# Fitting a helical minibinder to a Pedobacter CSD domain-containing protein

A binder for this site on a CSD domain-containing protein from Pedobacter has to reconcile several kinds of chemistry. Greasy strand residues lie among acidic and basic side chains and exposed backbone groups. Covering hydrophobic surface is generally favorable, but a polar group that loses its water needs a new partner.

The target sequence, which may be one domain of the full protein, is: MRKGIVILIDPVSDKGYIVDENEQDIPFFISSLTGGVEVGDRVTFEIKLSKSGLTAVSIAVYVEQPAKDQSLLPSPLSIYISKESPE

The starting minibinder is: MSELTRKRVLKVLKFIEKEYKYYKGKSPDSYEADQEIEQLLEFLKELLEEPSDEEIENGIQFLNYAYHNTPGFPEELYYEIMEALEILKNR

Modelled complex:
Amino acid sequence: MRKGIVILIDPVSDKGYIVDENEQDIPFFISSLTGGVEVGDRVTFEIKLSKSGLTAVSIAVYVEQPAKDQSLLPSPLSIYISKESPE
Amino acid sequence: MSELTRKRVLKVLKFIEKEYKYYKGKSPDSYEADQEIEQLLEFLKELLEEPSDEEIENGIQFLNYAYHNTPGFPEELYYEIMEALEILKNR
């Protein structure tokens, strides 16, 4: 199981990037995500080869992270405040 | 792609498949390597259908990443898969 950190999510291009444990950037398609993922999240992933090249698939946030309340859709302001105010 | 090149790649591919049956499941940590080798074998089969230079290079990059970053990836299979890709690269 490979580990990395999400470093970019670009909805316009449908692309994101994970930096792996060897500091290599691995692209992924946002449309392949099954759950919420944000820049800075620690993830597990697998690699997939197609004619278009190497991509990350089966991306999942670490299950051992401290409990986060993921059951609510935050407002745009709540997203900003959460990044600045969590204690 | 010439028919001679296609036949050469098929010969190498069949040899790789035979050796892979020997290596599959032989290491405690073989699951990831097995998955990567199976993807590479399928990818080589797809490349027999008029590959582009970019597609071949993508395969080489994946093989190098997999070999250097996956514990238990057999050295013998790395060189043999690379041989097939190099035949395609020089087609």

All structures here, and all gains, losses and ties in binding, are computed estimates rather than measurements.

The binder presents helices 2 and 3. From helix 2, E32, E36, Q39 and F43 follow the target from M1 and R2 across I47 and L49 to K51. From helix 3, F62 and Y65 cover the target's I47 and L54, while N69 and the loop residue T70 hydrogen-bond to its R2. Each variant is built on and compared with the template, the best design up to that point.

## F62L/Y65F

What F62L/Y65F does, in the prediction, is reduce binding. In the template, F62 lies against the target's I47, K48, L49 and L54, and Y65 combines ring packing with a hydrogen bond to the target's D20. Leucine offers less surface, and phenylalanine lacks the hydroxyl for that bond. Either loss could matter, but the variant cannot be placed reliably on the target, so its contacts are unknown.

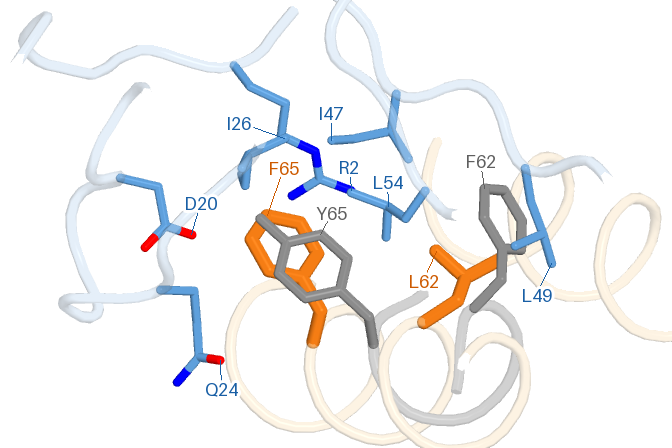
Y65F and F62L near the target's D20, I47, L49 and L54, with old side chains gray, new ones orange and target residues blue. Throughout, dashed lines are the polar contacts of just the one model drawn; the text counts only contacts that most of the models share.

## E46Q/F62N

When introduced into this binder, E46Q/F62N is predicted to impair binding severely. The binder's E46 only grazes the target's K51, whereas F62 covers a largely hydrophobic patch. No dependable pose emerges. A small polar amide is plausibly a poor substitute for that ring, although the lost charge at position 46 may contribute.

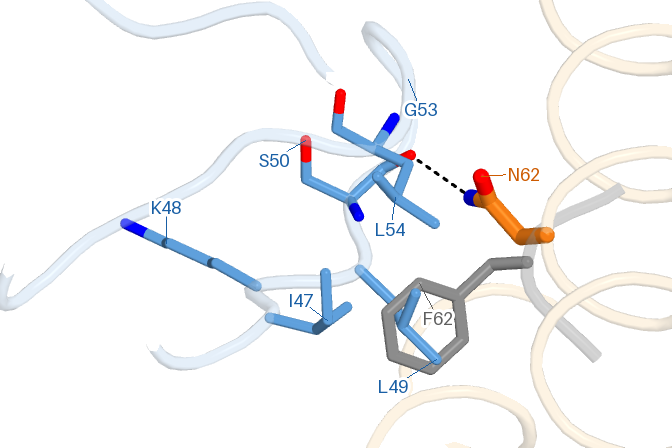
F62N with the target's I47, K48, L49 and L54.

## E49M/F62Y

Computed against the template, E49M/F62Y comes out negative for binding. The binder's E49 makes only glancing contact with the target's K51. Tyrosine keeps the ring at position 62 but adds a hydroxyl, which may be awkward among the target's aliphatic side chains. The pose is again uncertain, and the two mutations cannot be separated.

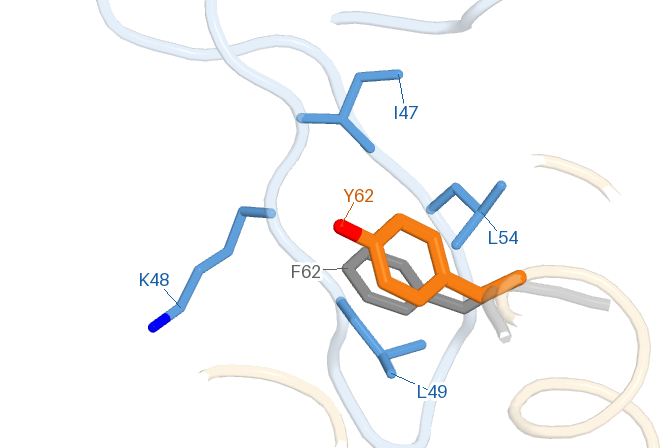
F62Y with the target's I47, K48, L49 and L54.

## E32D/F43W

E32D/F43W probably improves binding, according to the prediction. The shorter D32 keeps the hydrogen bond to the backbone of the target's M1, and W43 covers the target's L49, S50 and K51 as phenylalanine did. Elsewhere, the binder's L40 and E55 lose packing against the target's L49 and K51, and its N58 loses a backbone partner, the target's S52. The broader indole may compensate, but neither mutation is tested alone. Both enter the template.

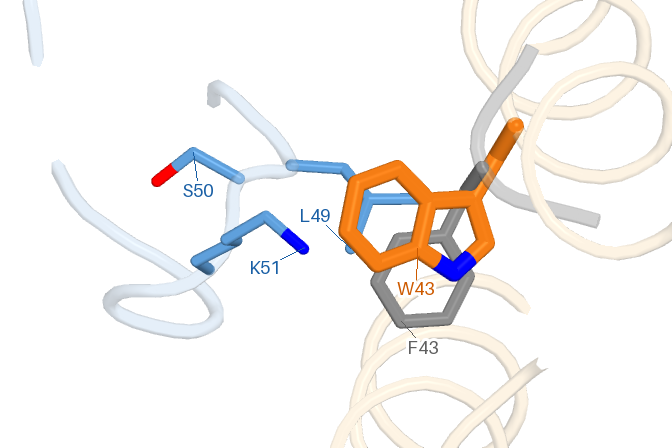
F43W against the target's L49, S50 and K51.

## A33Y/E55D

With A33Y/E55D, predicted binding improves relative to the template. Neither alanine nor tyrosine at position 33 touches the target consistently. D55 retains the salt bridge to the target's K51 and adds packing against it, perhaps because a shorter acid holds the lysine closer.

The binder's S30 and Y31 gain hydrogen bonds to the target's M1 backbone and E21, while D32 and N58 lose theirs to the backbone of its M1 and K51. The credit belongs to the pair, which is carried forward.

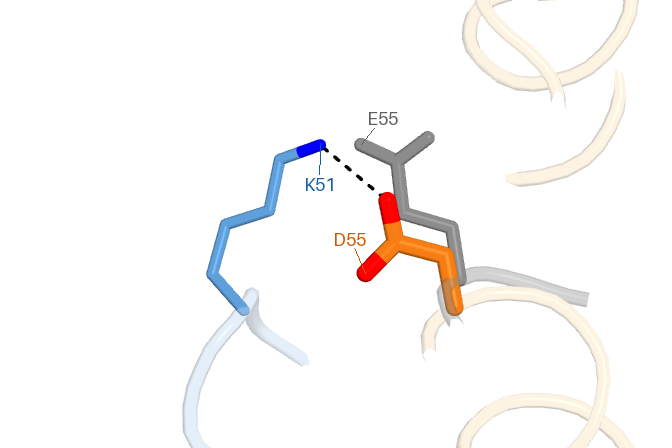
E55D beside the target's K51.

## W43Q/N58Q

W43Q/N58Q is predicted to cut binding sharply. In the template, W43 covers the target's L49 to K51 and N58 rests against its G53. The variant trades a broad ring for a flexible polar chain and lengthens the amide beside that glycine. Lost cover and crowding are both possible, but there is no trustworthy pose to check them against.

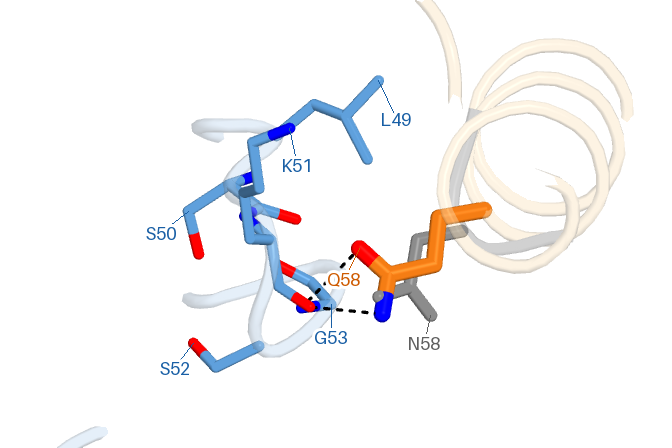
N58Q near the target's loop residues S50, K51, S52 and G53.

## E36Q/Y65H

Introducing E36Q/Y65H greatly impairs modelled binding. E36 forms a salt bridge with the target's R2 and touches its I47; neutral Q36 holds neither contact. H65 hydrogen-bonds to the target's R2 and still reaches I47, but gives up tyrosine's bond to D20 and its packing with Q24, I26 and L54. The binder's S30, Y31 and N69 also lose hydrogen bonds. The new contacts to the arginine appear to be poor compensation.

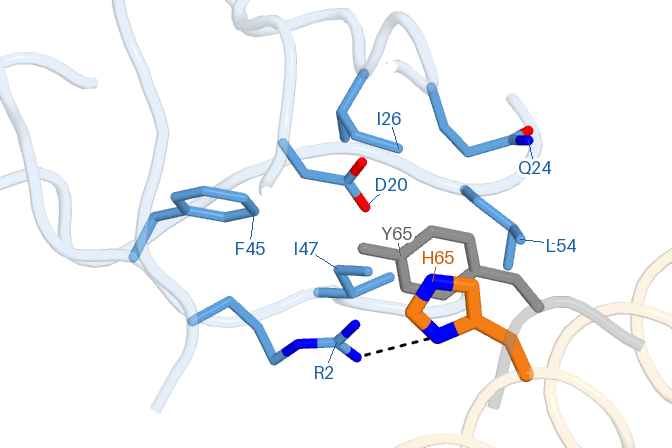
Y65H among the target's R2, D20, Q24, I26, I47 and L54.

## E36K

The computed effect of E36K is negative for binding. Lysine still lies against the target's I47, but the salt bridge to its R2 is gone, as are that arginine's packing with Y65 and the hydrogen bonds from the binder's S30 and Y31. This single mutation suggests that the acid itself matters, and that a long chain touching the isoleucine is not enough.

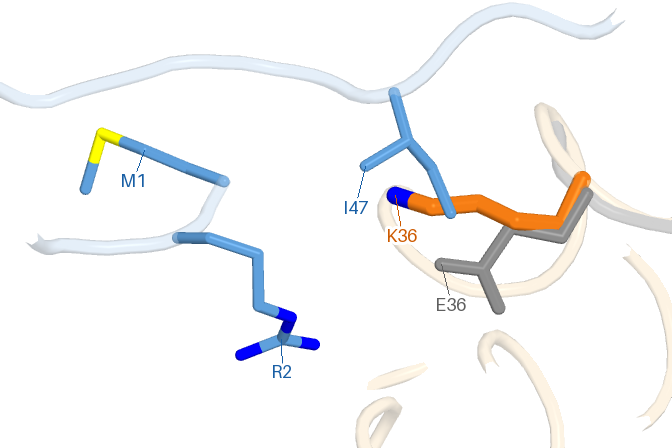
E36K with the target's M1, R2 and I47.

## Q61N

Q61N probably makes no difference to predicted binding. Although position 61 neighbors F62 on helix 3, neither amide makes lasting contact with the target, so shortening it removes no evident interaction. The template keeps Q61.

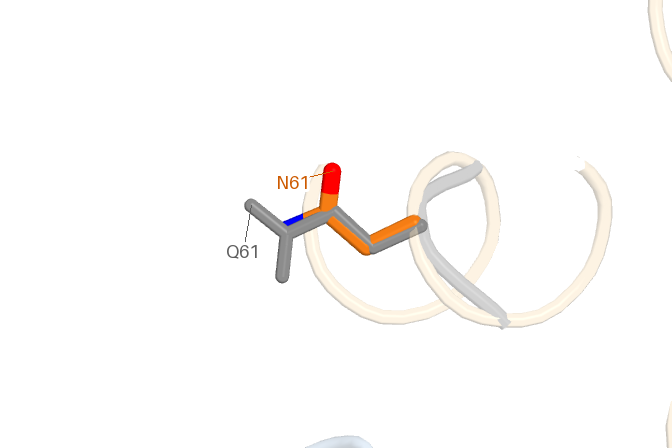
Q61N, with no target residue close enough to be drawn.

## T70S

Relative to the template, T70S improves computed binding. Both threonine and serine hydrogen-bond to the target's R2, so the contacts do not explain the gain. Dropping the methyl group might let this loop residue position its hydroxyl more easily. S70 joins the template.

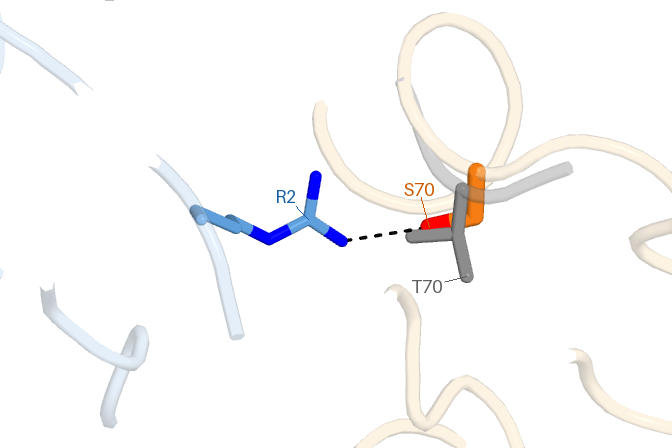
T70S beside the target's R2.

## K7R

What K7R does, by this estimate, is leave binding about as it was. Position 7 belongs to helix 1, and neither side chain engages the target steadily. The swap also preserves the positive charge. The template retains K7.

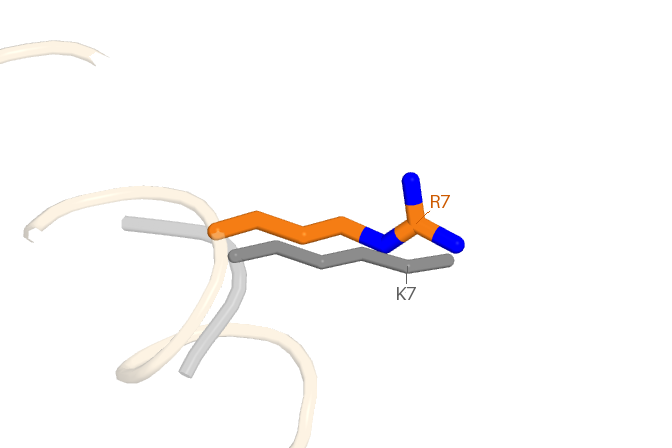
K7R, with no target residue near enough to appear.

## A66S

Placed in this binder, A66S is expected to improve binding. Alanine has no persistent target contact, while serine just brushes the target's R2. The larger change is at the binder's D32, which regains its hydrogen bond to the target's M1 backbone and now nestles against M1 and R2, as S30 lets go of M1. The benefit may therefore be indirect, through a resettling around the target's N-terminus. S66 is carried forward.

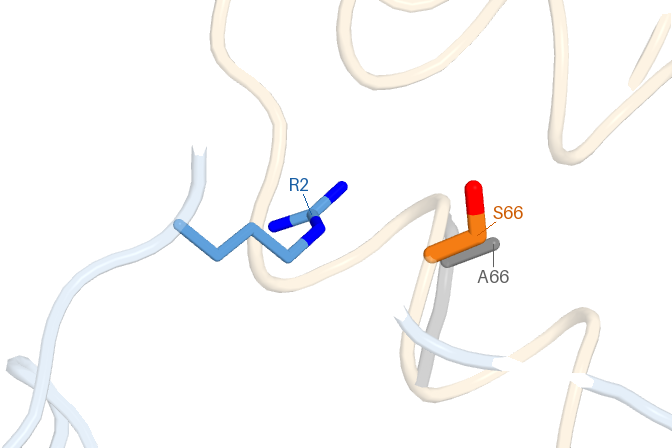
A66S next to the target's R2.

## D32L/Y65H

Compared with the template, D32L/Y65H is strongly negative for computed binding. Leucine loses aspartate's hydrogen bond to the target's M1 and its packing with M1 and R2, instead bonding to R2 through its own backbone. H65 keeps the target's Q24, I26, I47 and L54 but loses D20 and R2, and the binder's N69 loses its bond to the target's Q24. Both variants containing H65 lack the D20 bond, which suggests that tyrosine's reach matters, though each carries a second mutation.

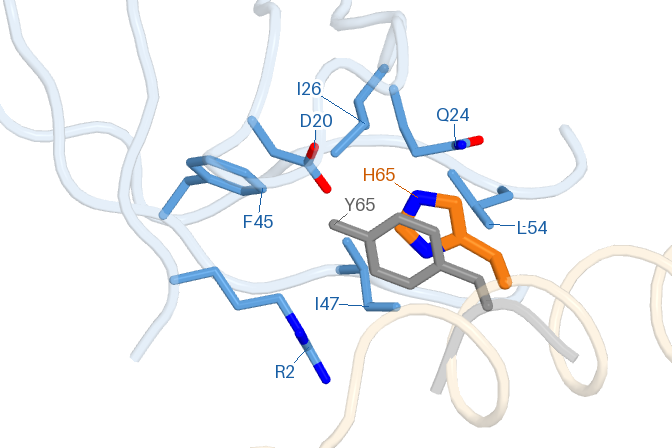
Y65H with the target's R2, D20, Q24, I26, I47 and L54.

## Q35H/F62L

Q35H/F62L probably impairs binding, and the predicted loss is large. Q35 only skims the target's E46 and I47, and histidine makes no regular contact. L62 still meets the target's I47, L49 and L54 but no longer K48. The binder's E36 and Y65 also slip off the target's I47 and L54, respectively, although D32 gains a bond to its R2 backbone. Phenylalanine may help seat its neighbors, but a role for H35 cannot be excluded.

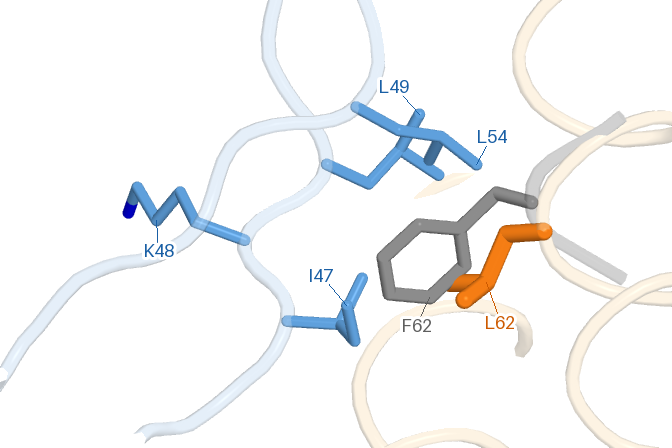
F62L against the target's I47, K48, L49 and L54.

## E36Y

For E36Y, modelled binding deteriorates steeply relative to the template. Tyrosine looks well connected, hydrogen-bonding to the target's R2 and lying against R2 and I47. Yet the salt bridge is lost, D32 no longer packs with the target's M1 or R2, and Y65 loses R2 as well. As with lysine, the missing acid is a likely cause, and the bulky ring may further disturb the arginine's other partners.

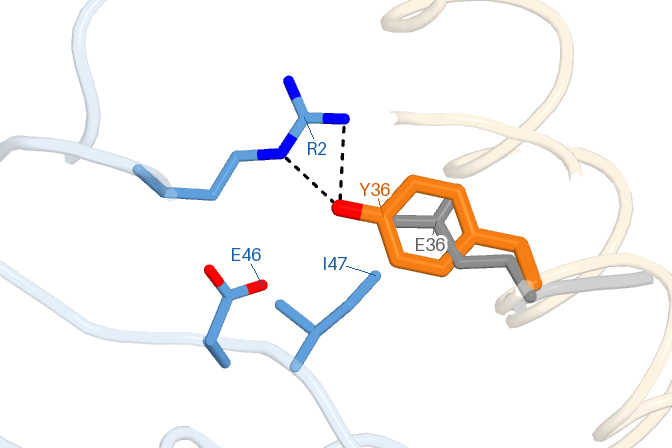
E36Y with the target's R2, E46 and I47, the old binder overlaid on the new pose.

## N69D

The predicted effect of N69D is to reduce binding. N69 hydrogen-bonds to the target's N22 and Q24 and, through its backbone, to R2. Aspartate keeps only the N22 bond and brings a negative charge close to the target's D20, while the binder's D32 loses its packing with the arginine. An acid might seem attractive near the target's R2, but repulsion and the loss of the amide's hydrogen-bond donor probably outweigh that attraction.

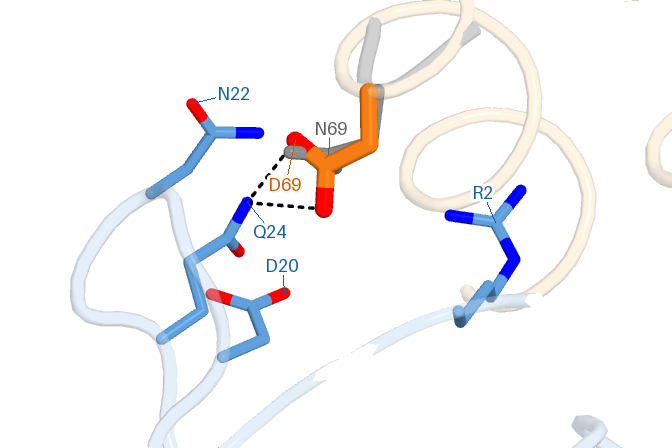
N69D among the target's R2, D20, N22 and Q24.

## Q39I

Once introduced, Q39I is predicted to impair binding substantially. Glutamine hydrogen-bonds to the backbone of the target's I47 and L49. Isoleucine touches that leucine but can make neither bond with its side chain, and the binder's D32 also loses packing with the target's M1. Although these strand residues have hydrophobic side chains, their exposed backbone apparently needs a polar partner.

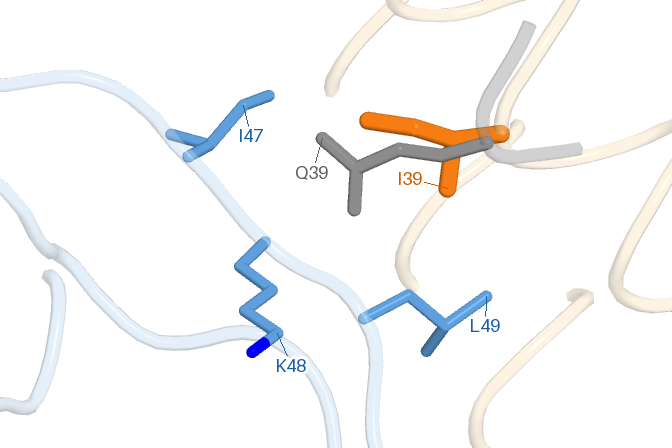
Q39I beside the target's I47, K48 and L49.

## The final design

The best design overall carries E32D/A33Y/F43W/E55D/A66S/T70S. Its predicted binding is far better than that of the starting design, and its interface is modelled with confidence.

Its sequence is: MSELTRKRVLKVLKFIEKEYKYYKGKSPDSYDYDQEIEQLLEWLKELLEEPSDEDIENGIQFLNYSYHNSPGFPEELYYEIMEALEILKNR

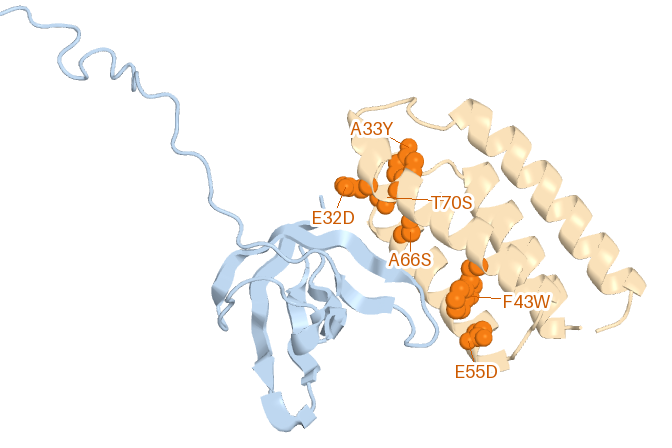
The final complex, with the target pale blue, the binder pale orange and side chains that differ from the start shown as orange spheres.

## What this target wants from a binder

The predictions favor aromatic cover for the target's hydrophobic strand residues: F62 over I47, L49 and L54, W43 along L49 to K51, and Y65 spanning I26, I47 and L54 with its hydroxyl reaching D20. Variants that shrink these rings, or add a hydroxyl at position 62, fare worse, although all involve paired mutations.

Single mutations give the clearest guidance on the polar contacts. They favor an acid at binder position 36 for the target's R2, glutamine at 39 for the strand backbone, neutral asparagine at 69 near the target's D20, and serines at 66 and 70 beside its R2. At the edges, short acids at binder positions 32 and 55 suit the target's M1 and K51, though neither is tested alone. Conservative swaps at positions 7 and 61 change little.

The predictions argue against reversing the charge at 36 or putting a ring there, placing an acid at 69, and trading the backbone hydrogen bonds of Q39 for hydrophobic contact.